The target is a four helix bundle protein from Bacteroidota.

Target sequence: MQNYQELKVWQKAHKMVLDIYKITDGFPKTETFGLVSQIRRSGISVAANLAEGCGKNKTPDIANYFQMSLGSLHETEYYMLVSKDLQYITSQTFEEKNSDLKEIKAMLVSLIKTVRSARNTIS

Starting minibinder, 79 residues: DEEEEEEAFLRPAGTRAEDIARLRRILAYLKSNLKLLEDLDAAGDDDDDEEDRREYRRNIRANKRKIRRVRRRIQELLQ

The predicted pose of the binder on its target:
Amino acid sequence: MQNYQELKVWQKAHKMVLDIYKITDGFPKTETFGLVSQIRRSGISVAANLAEGCGKNKTPDIANYFQMSLGSLHETEYYMLVSKDLQYITSQTFEEKNSDLKEIKAMLVSLIKTVRSARNTIS
Amino acid sequence: DEEEEEEAFLRPAGTRAEDIARLRRILAYLKSNLKLLEDLDAAGDDDDDEEDRREYRRNIRANKRKIRRVRRRIQELLQ
């Protein structure tokens, strides 16, 4: 696989992680070990699993880590919705970040399909 | 943090059906979060954990209060 920093989906995931940290800095202290911890963990896992997959040699291993990244993305979507439901973020912020997450999801799904279809280990 | 303070998420934000659905999602989250906090509280033993354990316990109490208020609000909306 290739340098993960050159992957567009990783670049967007990394930016999304930074946005999550900025957004959650404003959350109530009662969420420090709850929602703040959980959304930061799931958000980081999106980027981390992409990076891990890029370090693998075999297509099934690469695809497995990218699939784990997709799972973490679904978790992050859930926590973003909860953040809106609890009114820790505005509806506008939610729509913007949810749109970013959907874009990353589409790119990740496409990437997984490409990796599973590849006849060699080059992405 | 006073018990009389109204939680902003308890206020109407949409139709009755939308608010019930939203509050039910919040309730599910609060129950899951309570379990997490209780597990963290039970696991702590180190000196570092004393401030964390006090924070876990404050969060557990706040979480339980929120659960009670959400349940009451859902019942009111179902009336």
């Amino acid at each position: 696989m290739q340098n993960y920093q050159e992957l567009k989906v990783w670049q967007k995931a990394h930016k999304m992680v930074l946005d999550i940290y900025k957004i959650t800095d404003g959350f109530p202290k009662t969420e420090t070990f709850g929602l703040v911890s959980q959304i930061r963990r799931s958000g980081i896992s999106v980027a981390a699993n992409l990076a891990e997959g890029c370090g693998k040699n075999k297509t099934p291993d690469i695809a497995n880590y990218f699939q784990m990244s997709l799972g973490s993305l679904h978790e992050t979507e859930y926590y973003m919705l909860v953040s809106k439901d609890l009114q820790y973020i505005t509806s506008q912020t939610f729509e913007e970040k949810n749109s970013d997450l959907k874009e990353i999801k589409a790119m990740l799904v496409s990437l997984i399909k490409t990796v599973r279809s590849a006849r060699n280990t080059i992405s | 943090d006073e018990e009389e303070e109204e939680e902003a998420f308890l206020r109407p934000a949409g139709t009755r059906a939308e608010d019930i659905a939203r509050l039910r999602r919040i309730l599910a989250y609060l129950k899951s979060n309570l379990k997490l906090l209780e597990d963290l509280d039970a696991a702590g033993d180190d000196d570092d954990d004393e401030e964390d354990r006090r924070e876990y316990r404050r969060n557990i109490r706040a979480n339980k209060r929120k659960i009670r208020r959400v349940r009451r609000r859902i019942q009111e909306l179902l009336q």

The site combines two stretches of the target: Lys29 to Gln38, which includes the loop residue Phe33, and Tyr78 to Tyr88, where Asp85 sits among hydrophobic side chains. The binder's first helix spans both, its second helix meets target Thr30 and Phe33, and its N-terminal loop reaches target Leu86.

Every structure here is computed, and every binding outcome is a prediction from a modeled interface, not a measurement. Each mutant is made from the best design so far, called the parent.

## Mutant 1: position 29

Carrying phenylalanine in place of Tyr29, the modeled complex appears far less stable than the parent. This first-helix tyrosine hydrogen-bonds to target Glu31 and the Leu35 backbone, and lies against target Leu35, Val82 and Leu86. Without its hydroxyl the binder cannot be placed reliably, suggesting that this parent depends on those polar anchors.

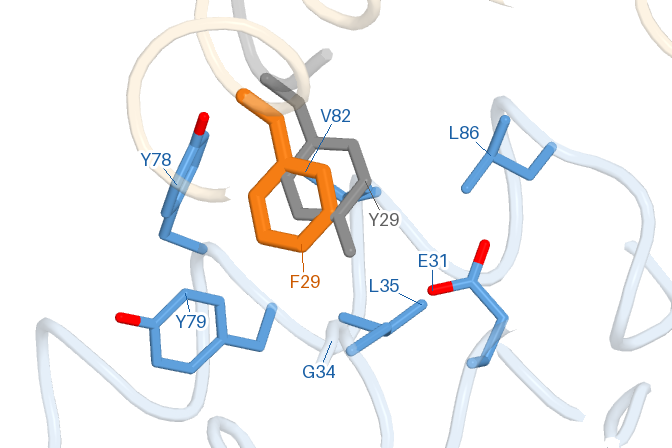
Binder Tyr29 (old side chain, gray) changed to phenylalanine (new, orange), with target residues in blue, including Glu31, Leu35 and Val82. In every panel, a dashed line is a polar contact in that particular model; only those that persist from model to model count as bonds in the text.

## Mutant 2: positions 36 and 59

The changes are glutamine in place of Leu36 and glutamate in place of Asn59, and the predicted hold on the target is tighter. On the first helix, Gln36 turns a packing contact with target Gln38 into a hydrogen bond. On the second, Asn59 only rested on target Thr30, whereas Glu59 also reaches Thr32 and Phe33 and hydrogen-bonds to their backbone. A carboxylate suits backbone NH groups well.

Binder Ala62 also gains target Thr30, and binder Lys66 gains bonds to target Glu31 and Tyr88. Both changes carry forward, sharing the credit.

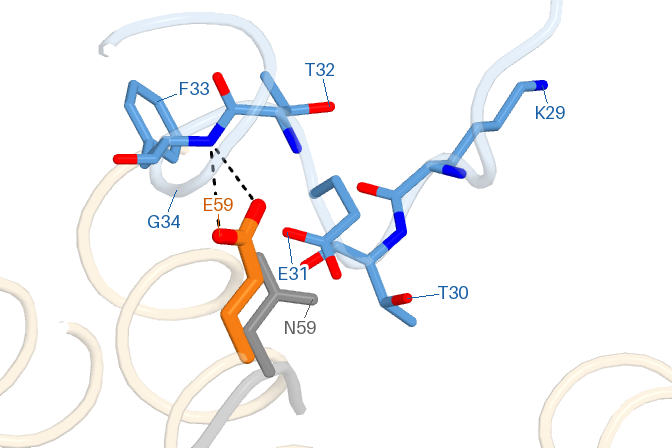
Binder Asn59 changed to glutamate, beside target Thr30, Thr32 and Phe33.

## Mutant 3: positions 6, 22 and 59

With aspartate in place of Glu6, lysine in place of Arg22 and arginine in place of Glu59, predicted affinity decreases relative to the parent. Loop position 6 has no lasting contact either way. Lys22, on the first helix, still touches target Asp85 but drops the bond to its backbone. Arg59 loses the glutamate's backbone bonds and only grazes target Thr30. Either loss could matter.

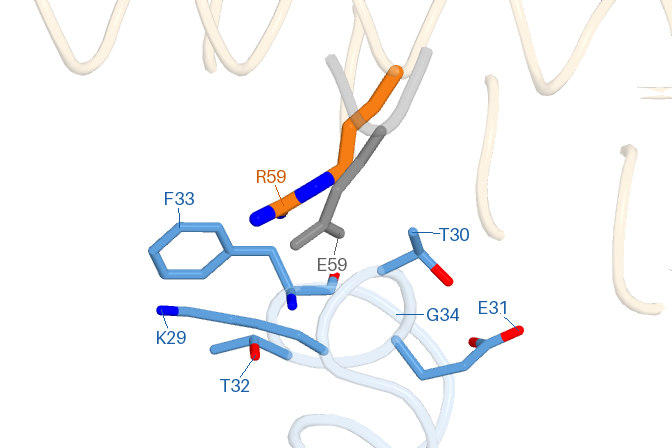
Binder Glu59 changed to arginine, beside target Thr30, Thr32 and Phe33.

## Mutant 4: positions 6 and 59

Checked in silico, lysine in place of Glu6 with isoleucine in place of Glu59 looks like a downgrade. Position 6 again has no steady partner. Ile59 touches target Phe33, but a hydrocarbon side chain cannot hydrogen-bond to the backbone there, which is the likelier cost. Binder Ala62 also loses target Thr30.

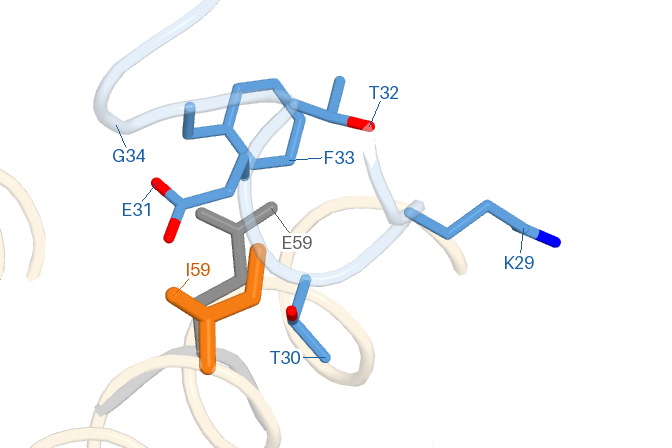
Binder Glu59 changed to isoleucine, with target Lys29 through Gly34.

## Mutant 5: positions 6, 11 and 55

With aspartate in place of Glu6, lysine in place of Arg11 and glutamine in place of Glu55, the modeled interface is plausibly more stable. Neither loop position engages the target steadily, before or after. On the second helix, Gln55 keeps the contact with target Phe33 and adds a hydrogen bond to the target's Lys29 backbone. An amide can donate to a backbone carbonyl where a carboxylate cannot, a reasonable explanation, though the change is not isolated. All three carry forward.

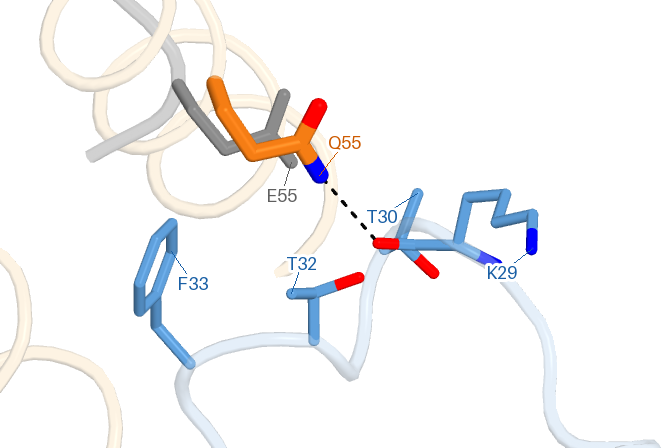
Binder Glu55 changed to glutamine, near target Lys29 and Phe33.

## Mutant 6: position 59

Our model suggests that isoleucine in place of Glu59, now alone, greatly hinders recognition of the target. Contact along target Thr30 to Phe33 shrinks to Phe33, the backbone bonds disappear, and binder Gln55 loses its bond to target Lys29. The glutamate seems to steady its neighbors too.

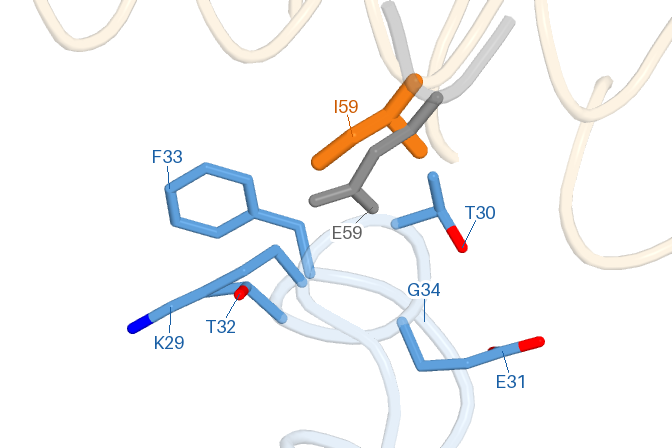
Binder Glu59 changed to isoleucine, alongside target Thr30 to Phe33.

## Mutant 7: positions 9 and 56

Carrying methionine in place of both Phe9 and Tyr56, the computed complex appears much less stable. In the parent, loop residue Phe9 covers target Leu86 and Gln87, while second-helix Tyr56 leans on target Phe33. The mutant has no dependable binding position. Flexible chains may substitute poorly for flat rings, but the two effects cannot be separated.

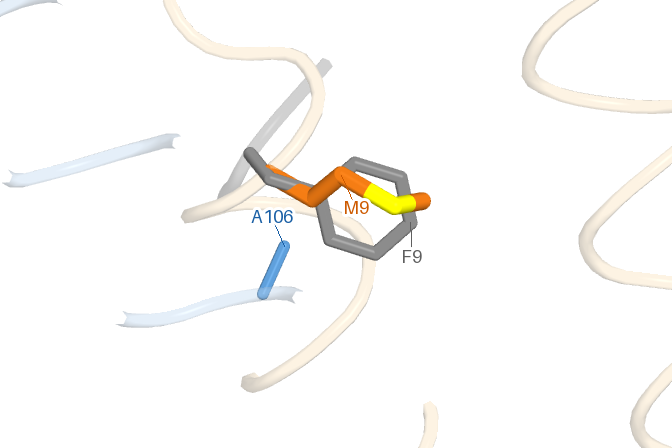
Binder Phe9 changed to methionine, with the parent laid onto the new pose and target Ala106 drawn.

## Mutant 8: positions 8 and 55

Here serine goes in place of Ala8 and tryptophan in place of Gln55, and the expected hold is far looser. Ala8, in the loop, only brushes target Gln87, whereas Gln55 bonds to the target's Lys29 backbone. Swapping that amide for a bulky ring is the more obvious suspect, though the modeled arrangement is too uncertain to show new contacts.

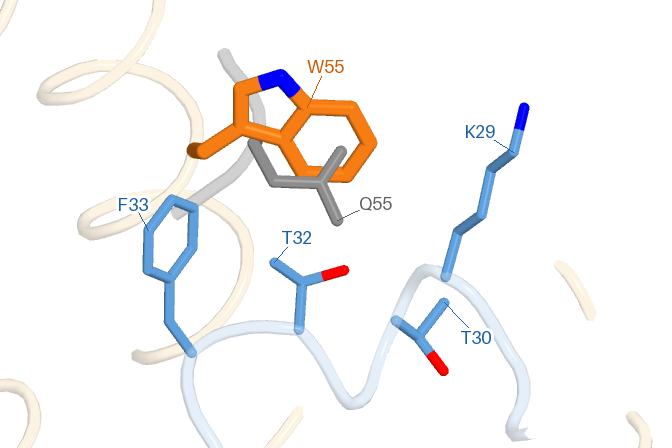
Binder Gln55 changed to tryptophan, near target Lys29 and Phe33.

## Mutant 9: position 66

With valine in place of Lys66, predicted affinity falls sharply. In this parent the second-helix lysine only skims target Thr30, Glu31 and Tyr88, so contacts do not explain why the mutant finds no convincing fit. Valine's poor helix-forming tendency may contribute.

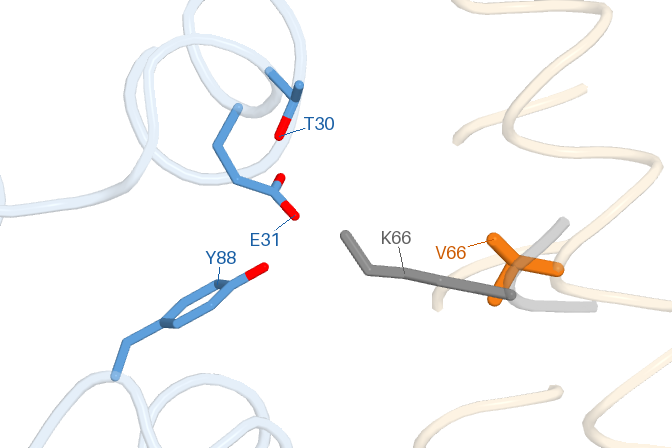
Binder Lys66 changed to valine, with target Thr30, Glu31 and Tyr88.

## Mutant 10: positions 9 and 59

Valine in place of Phe9 with aspartate in place of Glu59 looks like a downgrade in silico. Val9 keeps target Leu86 but loses Gln87. Asp59 retains the charge but is a carbon shorter, apparently too short for the backbone bonds, and hardly reaches target Thr30 and Phe33. Binder Arg22 and Gln55 also lose their bonds to the target backbone.

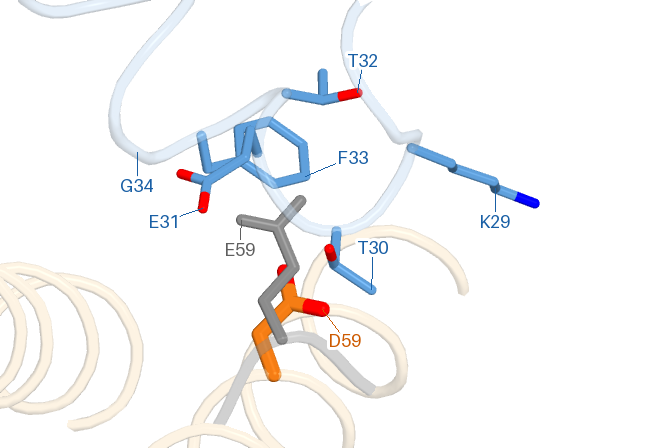
Binder Glu59 changed to aspartate, beside target Thr30, Thr32 and Phe33.

## Mutant 11: position 55

With phenylalanine in place of Gln55, the interface is predicted to be far less stable. The ring still meets target Phe33 but cannot bond to the Lys29 backbone. Binder Leu37 and Tyr56 both lose target Phe33, and binder Tyr29 loses target Leu86, so the extra ring may disturb existing packing.

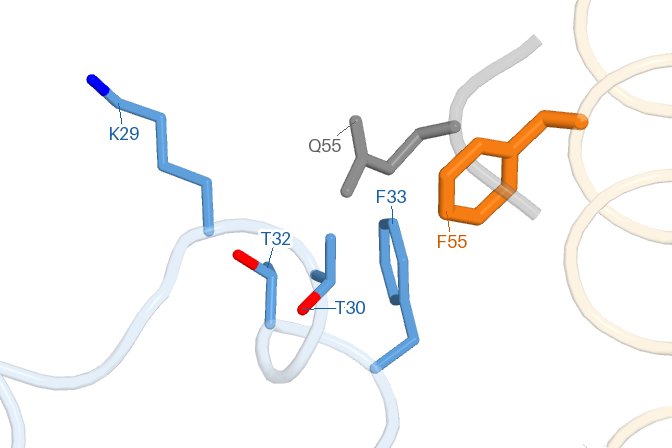
Binder Gln55 changed to phenylalanine, near target Lys29 and Phe33.

## Mutant 12: positions 25, 26 and 56

Our model suggests that lysine in place of Arg25, with valine in place of both Ile26 and Tyr56, severely hinders recognition. On the parent's first helix, Arg25 forms a salt bridge with target Asp85, and Ile26 sits against target Asp85 and Leu86. Binder Tyr56 meets target Phe33. All three side chains get shorter and no trustworthy placement emerges, perhaps through a combined loss of reach.

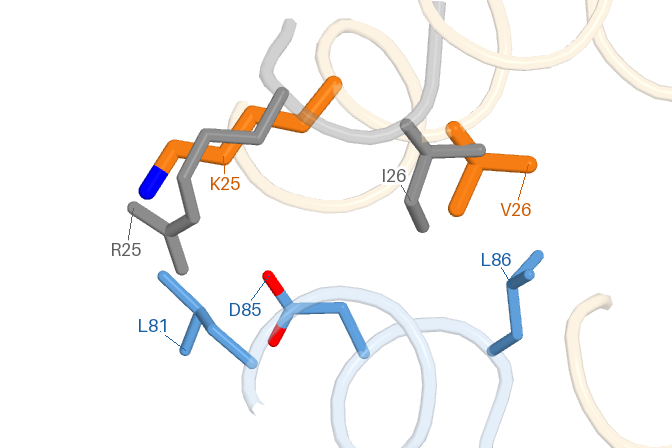
Binder Ile26 changed to valine and Arg25 to lysine, with target Leu81, Asp85 and Leu86.

## Mutant 13: position 9

Carrying serine in place of Phe9, the modeled complex appears far less stable. Serine still touches target Leu86, and the binder backbone at positions 9 and 11 gains hydrogen bonds to target Gln87. However, binder Tyr29 loses target Glu31 and Leu86. The new loop bonds apparently cannot repay the loss of a large hydrophobic ring.

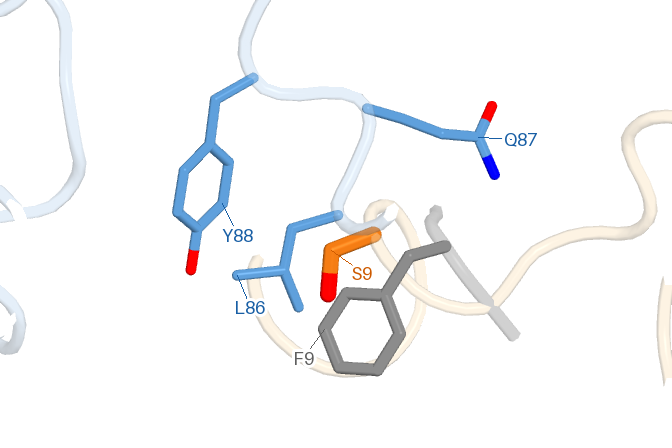
Binder Phe9 changed to serine, with the parent laid onto the new pose, near target Leu86, Gln87 and Tyr88.

## Mutant 14: position 29

The change is phenylalanine in place of Tyr29, this time on the current parent, and the predicted hold is tighter. The ring gives up the hydrogen bonds to target Glu31 and Leu35 and the contact with Leu86. It keeps its packing against target Leu35 and Val82 and gains Tyr78 and Tyr79, a good setting for a nonpolar aromatic.

The same change fares very poorly in mutant 1. Possibly the anchors acquired since, at binder positions 36, 55 and 59, make the hydroxyl dispensable. Phe29 carries forward.

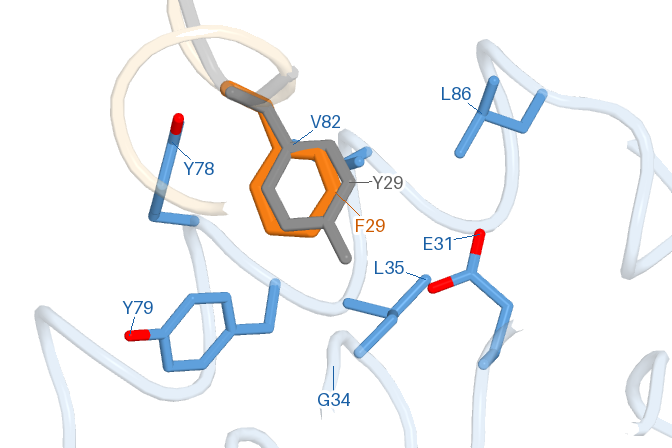
Binder Tyr29 changed to phenylalanine, among target Leu35, Tyr78, Tyr79 and Val82.

## Mutant 15: positions 9, 52 and 55

With threonine in place of Phe9, leucine in place of Asp52 and tryptophan in place of Gln55, expected affinity drops steeply. In the parent, second-helix Asp52 and Gln55 both touch target Phe33, and Phe9 covers target Leu86 and Gln87. The mutant's contacts cannot be read reliably, but losing the Phe9 ring or the Gln55 amide has already been costly alone.

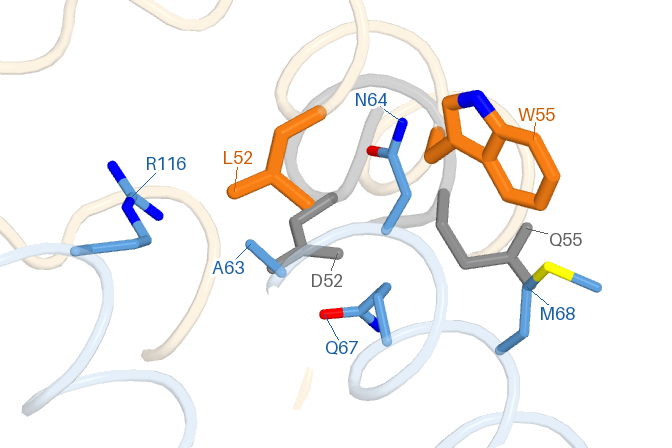
Binder Gln55 changed to tryptophan and Asp52 to leucine, with the parent laid onto the new pose, near target Asn64, Gln67 and Met68.

## Mutant 16: position 56

Checked computationally, alanine in place of Tyr56 looks like a downgrade. The tyrosine rests against target Phe33, which a methyl group scarcely reaches. Lost aromatic packing is the likely reason.

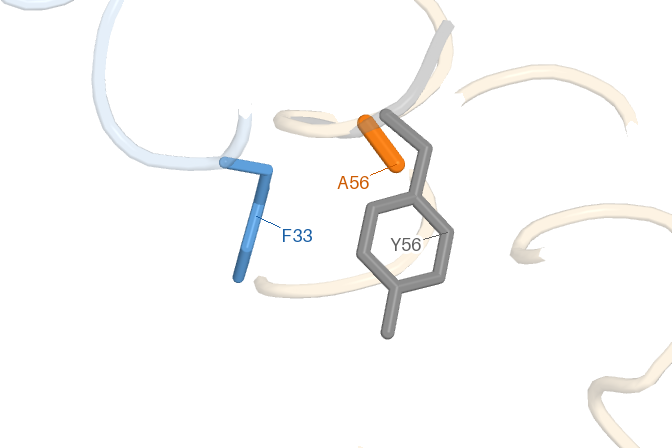
Binder Tyr56 changed to alanine, beside target Phe33.

## Mutant 17: positions 9 and 10

With valine in place of Phe9 and proline in place of Leu10, the modeled interface is much less stable, and the binder's position is unresolved. Valine removes the ring that covered target Leu86 and Gln87. Leu10 has no steady contact to lose, although proline could restrict the loop's shape.

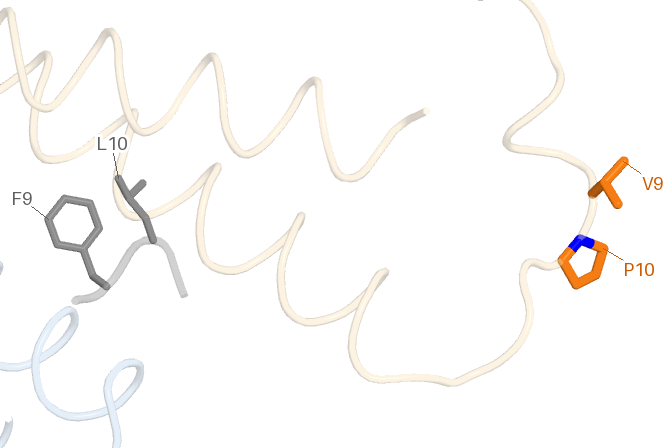
Binder Phe9 changed to valine and Leu10 to proline, with the parent laid onto the new pose and no target residue close enough to draw.

## Mutant 18: position 66

Our model suggests that arginine in place of Lys66 hinders recognition. Where lysine only brushes target Thr30 and Tyr88, arginine makes a salt bridge with target Glu31 and a hydrogen bond to Tyr88. Those gains do not explain the outcome, but binder Phe29 loses target Tyr78, which may outweigh them.

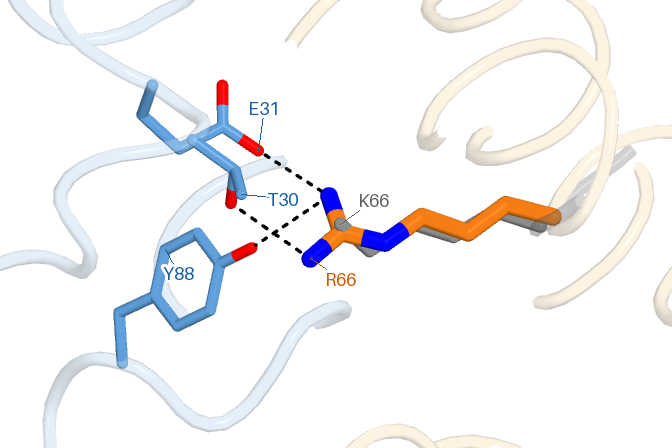
Binder Lys66 changed to arginine, with target Thr30, Glu31 and Tyr88.

## Mutant 19: positions 36 and 52

Carrying histidine in place of both Gln36 and Asp52, the computed complex appears more stable than the parent. Gln36 hydrogen-bonded to target Gln38, whereas His36 lies against that residue and bonds to the target's Phe33 backbone. His52 touches target Phe33, as the aspartate did. Histidine's pairing of a flat ring with polar nitrogens may suit this patch, though neither change is tested alone. Both are kept.

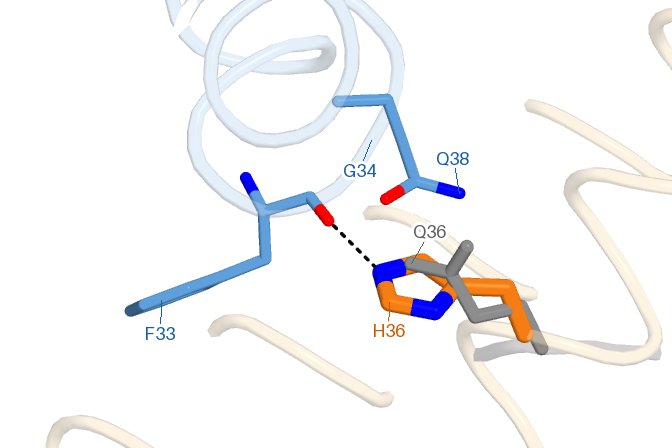
Binder Gln36 changed to histidine, with target Phe33, Gly34 and Gln38.

## What this target wants

Mutant 19 is the best design, predicted to bind far better than the start. It carries Asp6, Lys11, Phe29, His36, His52, Gln55 and Glu59.

Final sequence: DEEEEDEAFLKPAGTRAEDIARLRRILAFLKSNLKHLEDLDAAGDDDDDEEHRRQYRREIRANKRKIRRVRRRIQELLQ

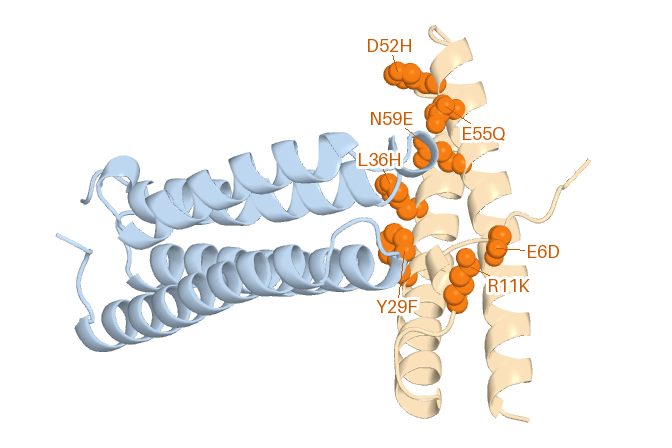
The final complex, with the target pale blue, the binder pale orange and side chains that differ from the start as orange spheres.

The predictions favor surrounding target Phe33 while hydrogen-bonding to the nearby backbone. Binder Leu37, His52 and Tyr56 provide packing, and His36, Gln55 and Glu59 supply the bonds. Position 55 favors an amide, and position 59 a carboxylate with glutamate's reach, which in the final design bonds to the backbone of target Thr32, Phe33 and Gly34.

Across the rest of the site, they favor aromatic rings at binder positions 9 and 29, with Arg22, Arg25 and Ile26 retained around target Asp85, although those three are never changed singly. Phenylalanine beats tyrosine at 29 only in the later, better-anchored parent.

The predictions argue against shrinking the rings at binder positions 9 or 56, putting a large aromatic at 55, making 59 hydrophobic, shorter or positive, and replacing Lys66 with valine or arginine. An added hydrogen bond is not enough by itself, so check that packing elsewhere survives it.